# Designing a minibinder against hydroxyisourate hydrolase

The target is hydroxyisourate hydrolase from Sporolactobacillus, possibly just one domain of the protein.

Target sequence: MGALTTHILDLVNGRPAADVRVDLYEVNDARATFVCSRTTNKDGRMSEPLIHAGKLHSGTYELRFHIGDYFRESVSVKGAHPFLDIIPVRFNVASPLEDYHVPLLVSPYGYQVYRGS

Starting binder, 87 residues: SRAERRRRLRAAAAQAQAIADRMAVLLVAKGATGPPRRVRFRVTDPDMPDLEPAPVVRNVPDEVARKLQVVLGAFLDDMGFRLHREN

Backbone model:
Amino acid sequence: MGALTTHILDLVNGRPAADVRVDLYEVNDARATFVCSRTTNKDGRMSEPLIHAGKLHSGTYELRFHIGDYFRESVSVKGAHPFLDIIPVRFNVASPLEDYHVPLLVSPYGYQVYRGS
Amino acid sequence: SRAERRRRLRAAAAQAQAIADRMAVLLVAKGATGPPRRVRFRVTDPDMPDLEPAPVVRNVPDEVARKLQVVLGAFLDDMGFRLHREN
């Protein structure tokens, strides 16, 4: 049974992104319903999956990464308004028996999302 | 298949190269200093160790090379591959 996990890597500081709030939503009929909220640990991962093995079902999900708050905290520019605020990543789960690892590579002005193995 | 894993290895290494290129620009703009040198990494498949490694190479200061190693290593681990720094 598959689990849903993520991993956040900070390209500018060259390290995992710790203390990033990540919200998970399930999307039905263009309506997003809150599922859970987690915060990354010092490895840029979560202590437990966003969805535990056996609880994942097929459908559309959306991750919301609160990266603006992260860069404001990690940069000494107090009062600066970050360009990227919340990064939404909407994706489909077609095979809920598989693991879904959806990492984020992030910098203050750009990001890349991918499905890991 | 072996051919499929080789294609995935090469694709992951190309993506790692693009990340390295972007990070090098960002980190130099943020004030990374020191003499640039040719830094070489190789990407391997730990499940198929006889596959030919794929390279990632960039001229960067050592400070930048250390950050590349951390980020590219984690990225490739997420993709099921491993990064080795040659120098």

The site comprises the target's stretch from His7 to Pro16, its Arg45, and residues between His101 and Ser117, in both strands and loops. The binder meets it with two helices. Helix 1 lies against the target's Leu11, Val12 and Leu105, while helix 2 runs from the target's Asn13 past Leu9 to His101 and Tyr114.

All structures and outcomes here are computed predictions, and none comes from an experiment. Each trial mutates the parent sequence, meaning the best design so far, and is compared with it.

## Trial 1: A29P/G73A

What happens with proline at position 29 in helix 1 and alanine at position 73 in helix 2?

The pair is predicted to be harmless, with no gain either. Neither position makes steady contact with the target before or after. Elsewhere, the binder's Arg22 gains a hydrogen bond to the target's Gln112, and its Asp77 a salt bridge to the target's Arg45, without shifting the outcome. The parent sequence stays.

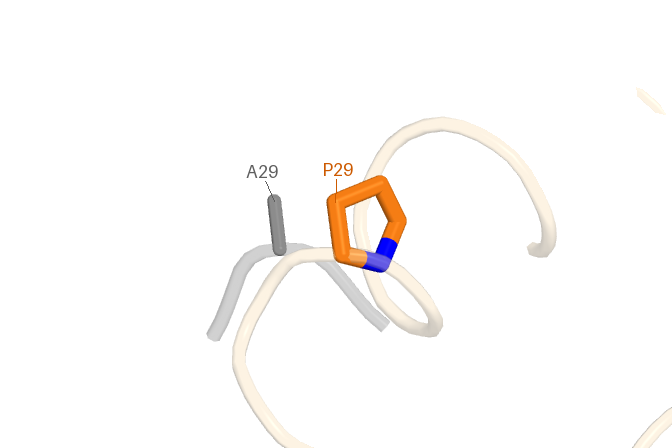
A29P, with no target residue near enough to draw; close-ups show old side chains in gray, new ones in orange and target residues in blue. In every panel, a dashed line is a polar contact in that particular model; the text follows the consensus of the predictions, so the two can differ.

## Trial 2: V70Q/D78L

How does helix 2 respond to glutamine for Val70 and leucine for Asp78?

The predicted loss is large, and the binder can no longer be placed with confidence. Val70 only brushes the target's Gly14, Arg15 and Pro16. Asp78, however, hydrogen-bonds to the target's His7, His101 and Tyr114 and forms a salt bridge with its Arg45. Leucine's side chain can do neither, making D78L the likelier cause, though the mutations are not separated. Both are dropped.

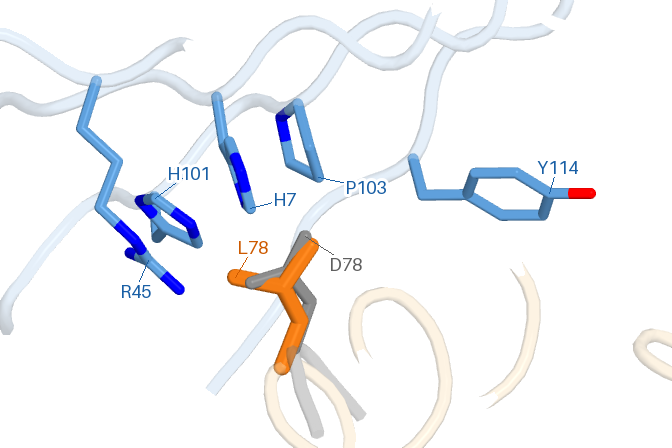
D78L with the target's His7, Arg45, His101, Pro103 and Tyr114.

## Trial 3: R22Q/M79F

What follows from glutamine at position 22 in helix 1 and phenylalanine at position 79 in helix 2?

Together they are predicted to improve binding. Arg22 grazes the target's Leu11, and Gln22 lightly meets both Leu11 and Gln112. Met79 rests on the target's Tyr114 and has a backbone hydrogen bond to its Ser117, whereas Phe79 lies against Tyr114 and Gly116. The binder's Asp77 also gains a salt bridge to the target's Arg45. A flat ring may suit the tyrosine and glycine surface, but either mutation could be responsible. Both enter the parent sequence.

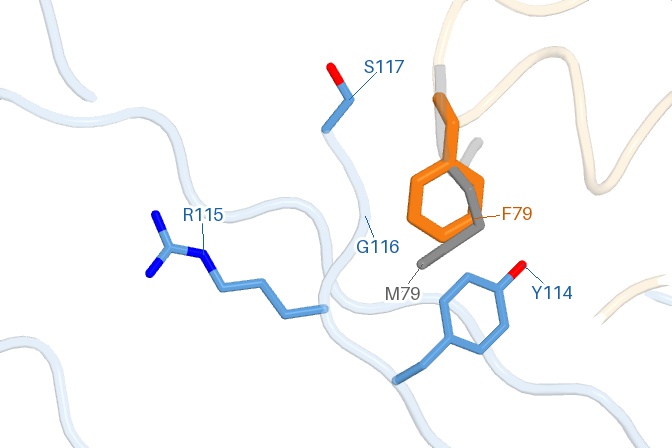
M79F with the target's Tyr114, Arg115, Gly116 and Ser117.

## Trial 4: L27N/K30R

What do asparagine for Leu27 and arginine for Lys30 do in helix 1?

The modelled interaction gets stronger. Leu27 sits against the target's Val12, while Asn27 only skims Leu11 and Val12. Lys30 has no steady contact in this parent, but Arg30 leans on Val12 and hydrogen-bonds to the backbone of the target's Ser76. The binder's Lys67 also gains a hydrogen bond to the Val12 backbone. These polar links may outweigh the lighter packing at position 27. Both mutations are carried forward.

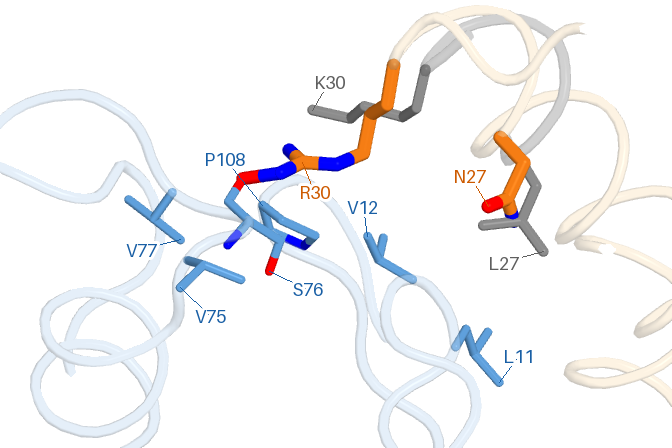
L27N/K30R with the target's Leu11, Val12, Val75, Ser76, Val77 and Pro108.

## Trial 5: D78M/F79Y

How do methionine and tyrosine fare at positions 78 and 79 of helix 2?

This variant is predicted to bind worse. Met78 nestles among the target's His7, Leu9, His101 and Pro103, but makes none of aspartate's hydrogen bonds and no salt bridge. Tyr79 keeps phenylalanine's contact with the target's Gly116 and loses Tyr114. Greasy contact seems a poor substitute for the polar network, although the ring change may contribute. Neither mutation is kept.

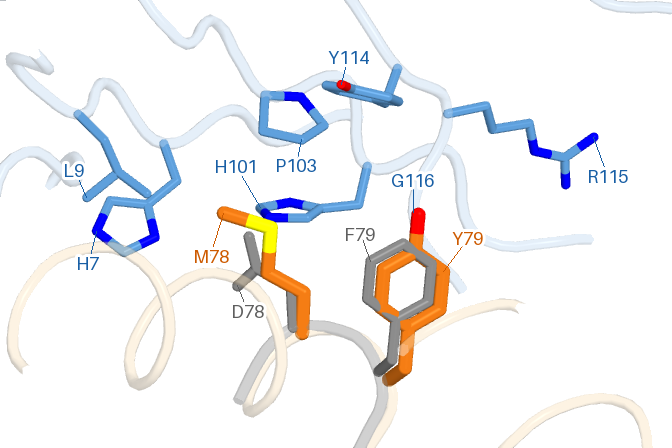
D78M/F79Y with the target's His7, Leu9, His101, Pro103, Tyr114, Arg115 and Gly116.

## Trial 6: K67H/V71W

What is the effect of histidine for Lys67 and tryptophan for Val71 in helix 2?

They are predicted to impair binding severely, and no reliable bound arrangement emerges. In the parent sequence, Lys67 lies along the target's Asn13 and Gly14 and bonds to its Val12 backbone, while Val71 fits against its Leu9 and Gly14. Histidine may lack the reach for that bond, and tryptophan may be too bulky. The parent sequence is unchanged.

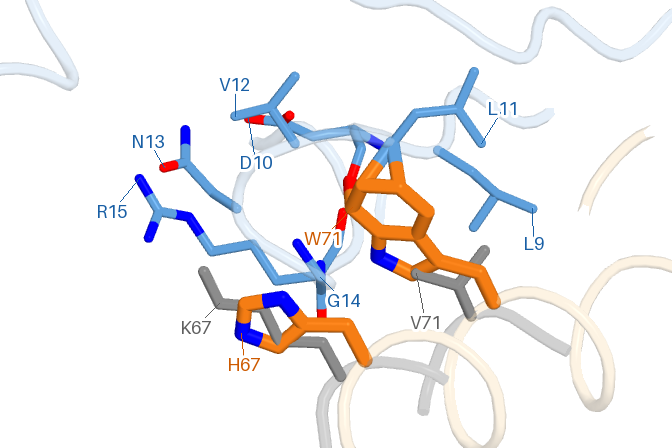
K67H/V71W with the target's stretch from Leu9 to Arg15.

## Trial 7: Q22E/L26G

What comes of glutamate at position 22 and glycine at position 26 in helix 1?

The result is a large predicted loss. Glu22 turns glutamine's light contact with the target's Gln112 into a hydrogen bond. Gly26, though, gives up leucine's glancing contacts with the target's Leu11, Val12 and Ser107. Glycine can also loosen a helix, so L26G is a plausible cause, but it is not tested alone. Both are discarded.

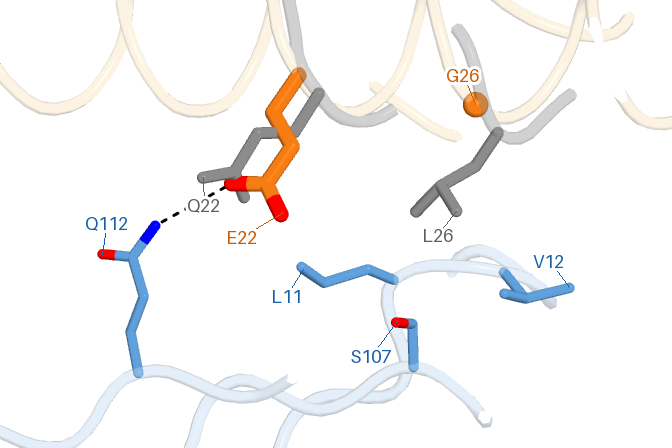
Q22E/L26G with the target's Leu11, Val12, Ser107 and Gln112.

## Trial 8: V70A/V71I

What if helix 2 has a smaller side chain at position 70 and a larger one at 71?

The modelled interaction gets weaker. Val70 rests on the target's Gly14, which Ala70 scarcely reaches. Ile71 keeps valine's contacts with the target's Leu9 and Gly14 and adds Arg15. Glycine has no side chain, so the helix can approach closely here, and either a gap or extra bulk could spoil the fit. Both valines stay.

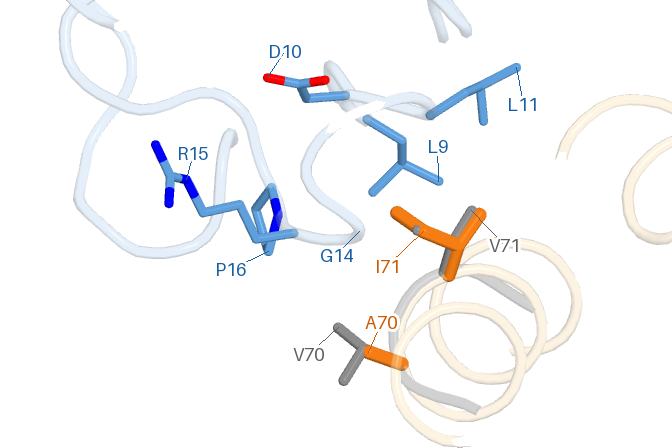
V70A/V71I with the target's Leu9, Asp10, Leu11, Gly14, Arg15 and Pro16.

## Trial 9: K67I

What does isoleucine do in place of Lys67 in helix 2?

It is predicted to be very harmful. Ile67 still touches the target's Gly14, but loses Asn13 and the hydrogen bond to the Val12 backbone. This single mutation suggests that the loop favors a long side chain whose tip can donate a hydrogen bond. Lysine is retained.

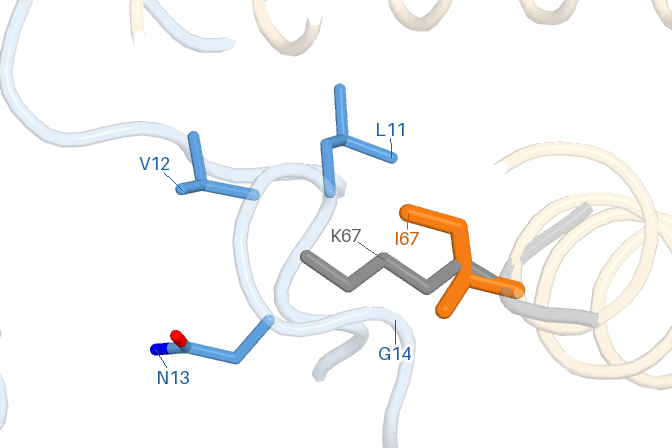
K67I with the target's Leu11, Val12, Asn13 and Gly14.

## Trial 10: M23Q

How does glutamine, similar in length but polar, compare with Met23 in helix 1?

The mutant is predicted to bind far worse. Gln23 keeps methionine's contact with the target's Leu11 and adds a hydrogen bond to that residue's backbone. The binder's Leu26 and Val71 also settle onto Leu11, but its Lys67 and Asp78 lose their bonds to the target's Val12 and Ser117, respectively. Burying an amide against leucine probably costs more than the new bond returns. Methionine stays.

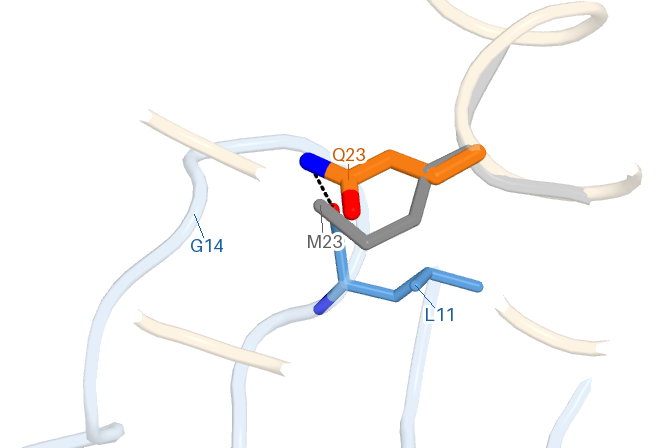
M23Q with the target's Leu11 and Gly14.

## Trial 11: D78E

What happens when Asp78 in helix 2 grows by one carbon and keeps its charge?

D78E is predicted to impair binding. Glu78 preserves the hydrogen bonds to the target's His7, His101 and Ser117, but loses the one to Tyr114 and the salt bridge to Arg45. The binder's Asp77 loses its bridge to Arg45 too. Reach appears to matter as well as charge, and aspartate remains.

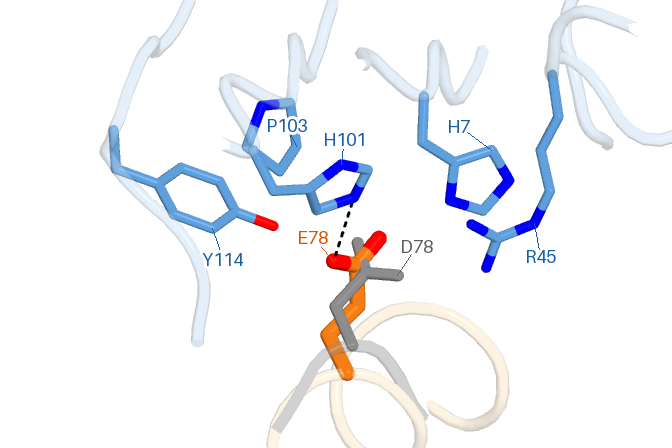
D78E with the target's His7, Arg45, His101, Pro103 and Tyr114.

## Trial 12: Q22Y/R30V

What do tyrosine at position 22 and valine at position 30 bring to helix 1?

Predicted binding is about the same. Tyr22 meets the target's Leu11 more fully than glutamine does and hydrogen-bonds to its Ser107, while the binder's Leu26 gains contact with the target's Leu11 and Tyr109. Val30 only grazes the target's Val12 and Tyr109 and lacks arginine's bond to Ser76. The binder's Asp78 loses its bonds to the target's His7 and Ser117. Gains and losses may cancel, and the parent sequence stands.

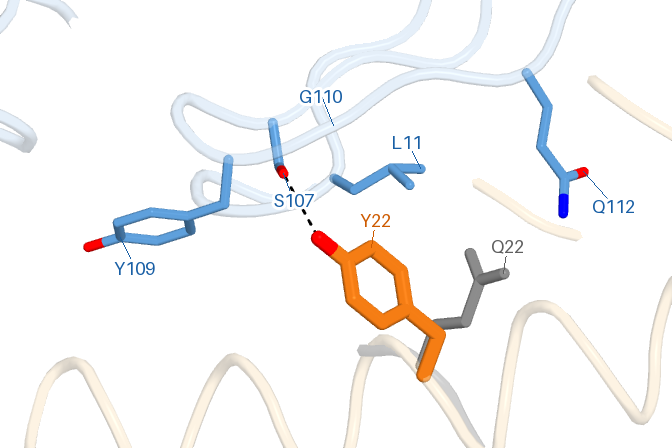
Q22Y with the target's Leu11, Ser107, Tyr109, Gly110 and Gln112.

## Trial 13: K67D

How does reversing the charge at position 67 in helix 2 affect the design?

It brings a predicted loss, though a smaller one than isoleucine. Of lysine's partners on the target, Asp67 keeps only Gly14, and its carboxylate cannot donate a hydrogen bond to Val12. The binder's Arg30 now bonds to the Val12 backbone, and its Leu26 presses on the target's Leu11, which may soften the loss. The mutation is dropped.

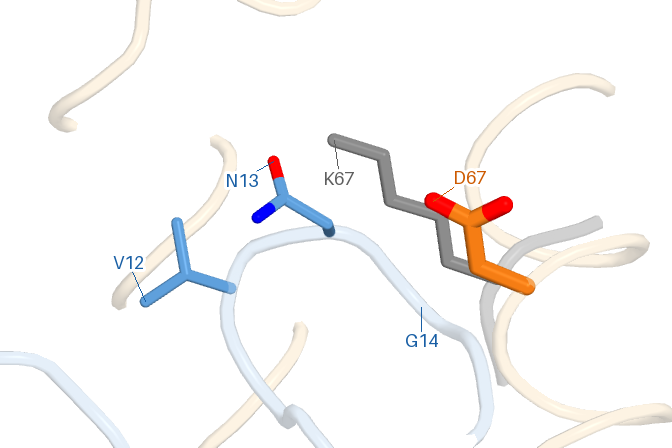
K67D with the target's Val12, Asn13 and Gly14.

## Trial 14: L26R/R30A

What if helix 1 carries arginine at position 26 and alanine at position 30?

The modelled interaction gets much weaker. Arg26 still skims the target's Val12 and Ser107 but loses leucine's touch on Leu11. Ala30 hardly reaches the target's Val12 and forfeits the bond to Ser76. That bond is also absent in trial 12 without a net loss, so suspicion falls on placing a charge at position 26, beside nonpolar residues. Neither mutation is adopted.

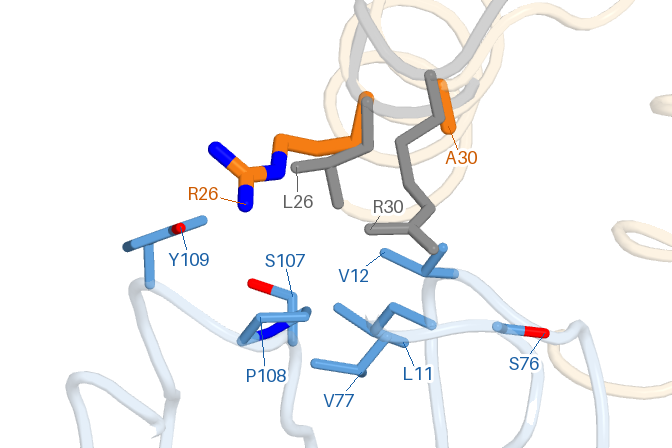
L26R/R30A with the target's Leu11, Val12, Ser76, Val77, Ser107, Pro108 and Tyr109.

## Trial 15: R30E/L68M

What results from glutamate for Arg30 in helix 1 and methionine for Leu68 in helix 2?

These mutations are predicted to leave binding essentially unchanged. Glu30 still lies against the target's Val12, without the bond to Ser76, and neither residue at position 68 makes steady target contact. The binder's Asp78 loses its backbone bond to the target's Ser117. Position 30 apparently does not need a positive charge. The parent sequence is kept.

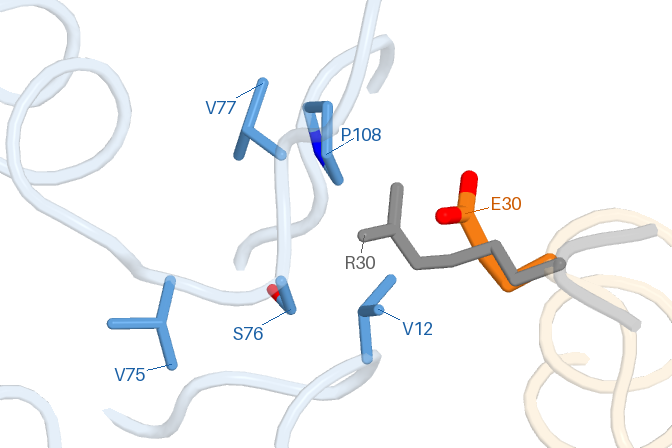
R30E with the target's Val12, Val75, Ser76, Val77 and Pro108.

## Trial 16: A74G

What does removing the methyl group of Ala74 do in helix 2?

A74G is predicted to be helpful. Ala74 rests on the target's Leu9, whereas Gly74 lightly touches His7, Leu9 and Arg45. The binder's Val70 gains contact with the target's Arg15, and its Asp78 fits more snugly against the target's His7 and Tyr114, though it loses a backbone hydrogen bond to Ser117. The missing methyl may let the helix sit closer. Glycine is carried forward.

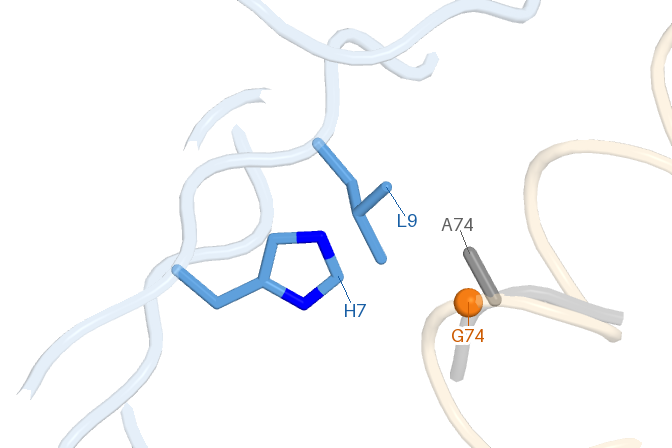
A74G with the target's His7 and Leu9.

## The resulting design

The best design carries R22Q/L27N/K30R/A74G/M79F. It is predicted to bind far better than the starting binder, with a confidently modelled interface.

Final sequence: SRAERRRRLRAAAAQAQAIADQMAVLNVARGATGPPRRVRFRVTDPDMPDLEPAPVVRNVPDEVARKLQVVLGGFLDDFGFRLHREN

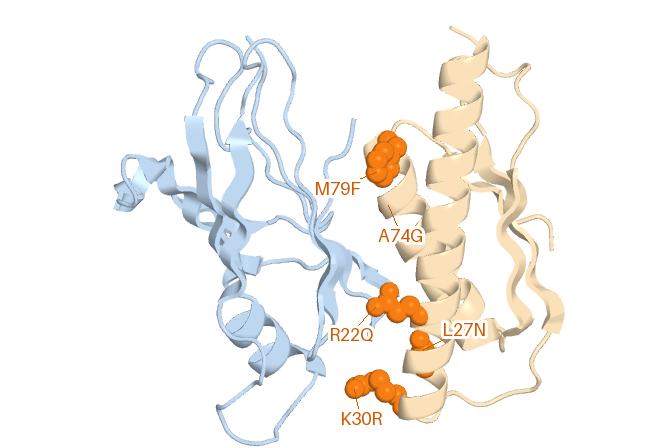
The final complex, with the target in pale blue, the binder in pale orange and side chains that differ from the start as orange spheres.

## What this target wants from a binder

On helix 2, the predictions favor aspartate at position 78, short and charged, among the target's His7, Arg45, His101 and Tyr114. The binder's Asp77 adds a salt bridge to Arg45. They also favor lysine at 67 to reach the target's Val12 backbone, valines at 70 and 71 against its Gly14, and glycine at 74. The binder's Phe79, introduced together with Gln22, covers the target's Tyr114 and Gly116.

On helix 1, they favor nonpolar methionine at 23 against the target's Leu11 and, less certainly, leucine at 26. Positions 22 and 30 appear more permissive. The binder's Ile19 and Phe75 both contact the target's Leu105 but are never varied.

The predictions argue against lengthening or neutralizing the binder's Asp78, replacing its Lys67 with a shorter residue, or putting an amide at 23. Paired mutations also caution against resizing its valines at 70 and 71, and against glycine or arginine at 26.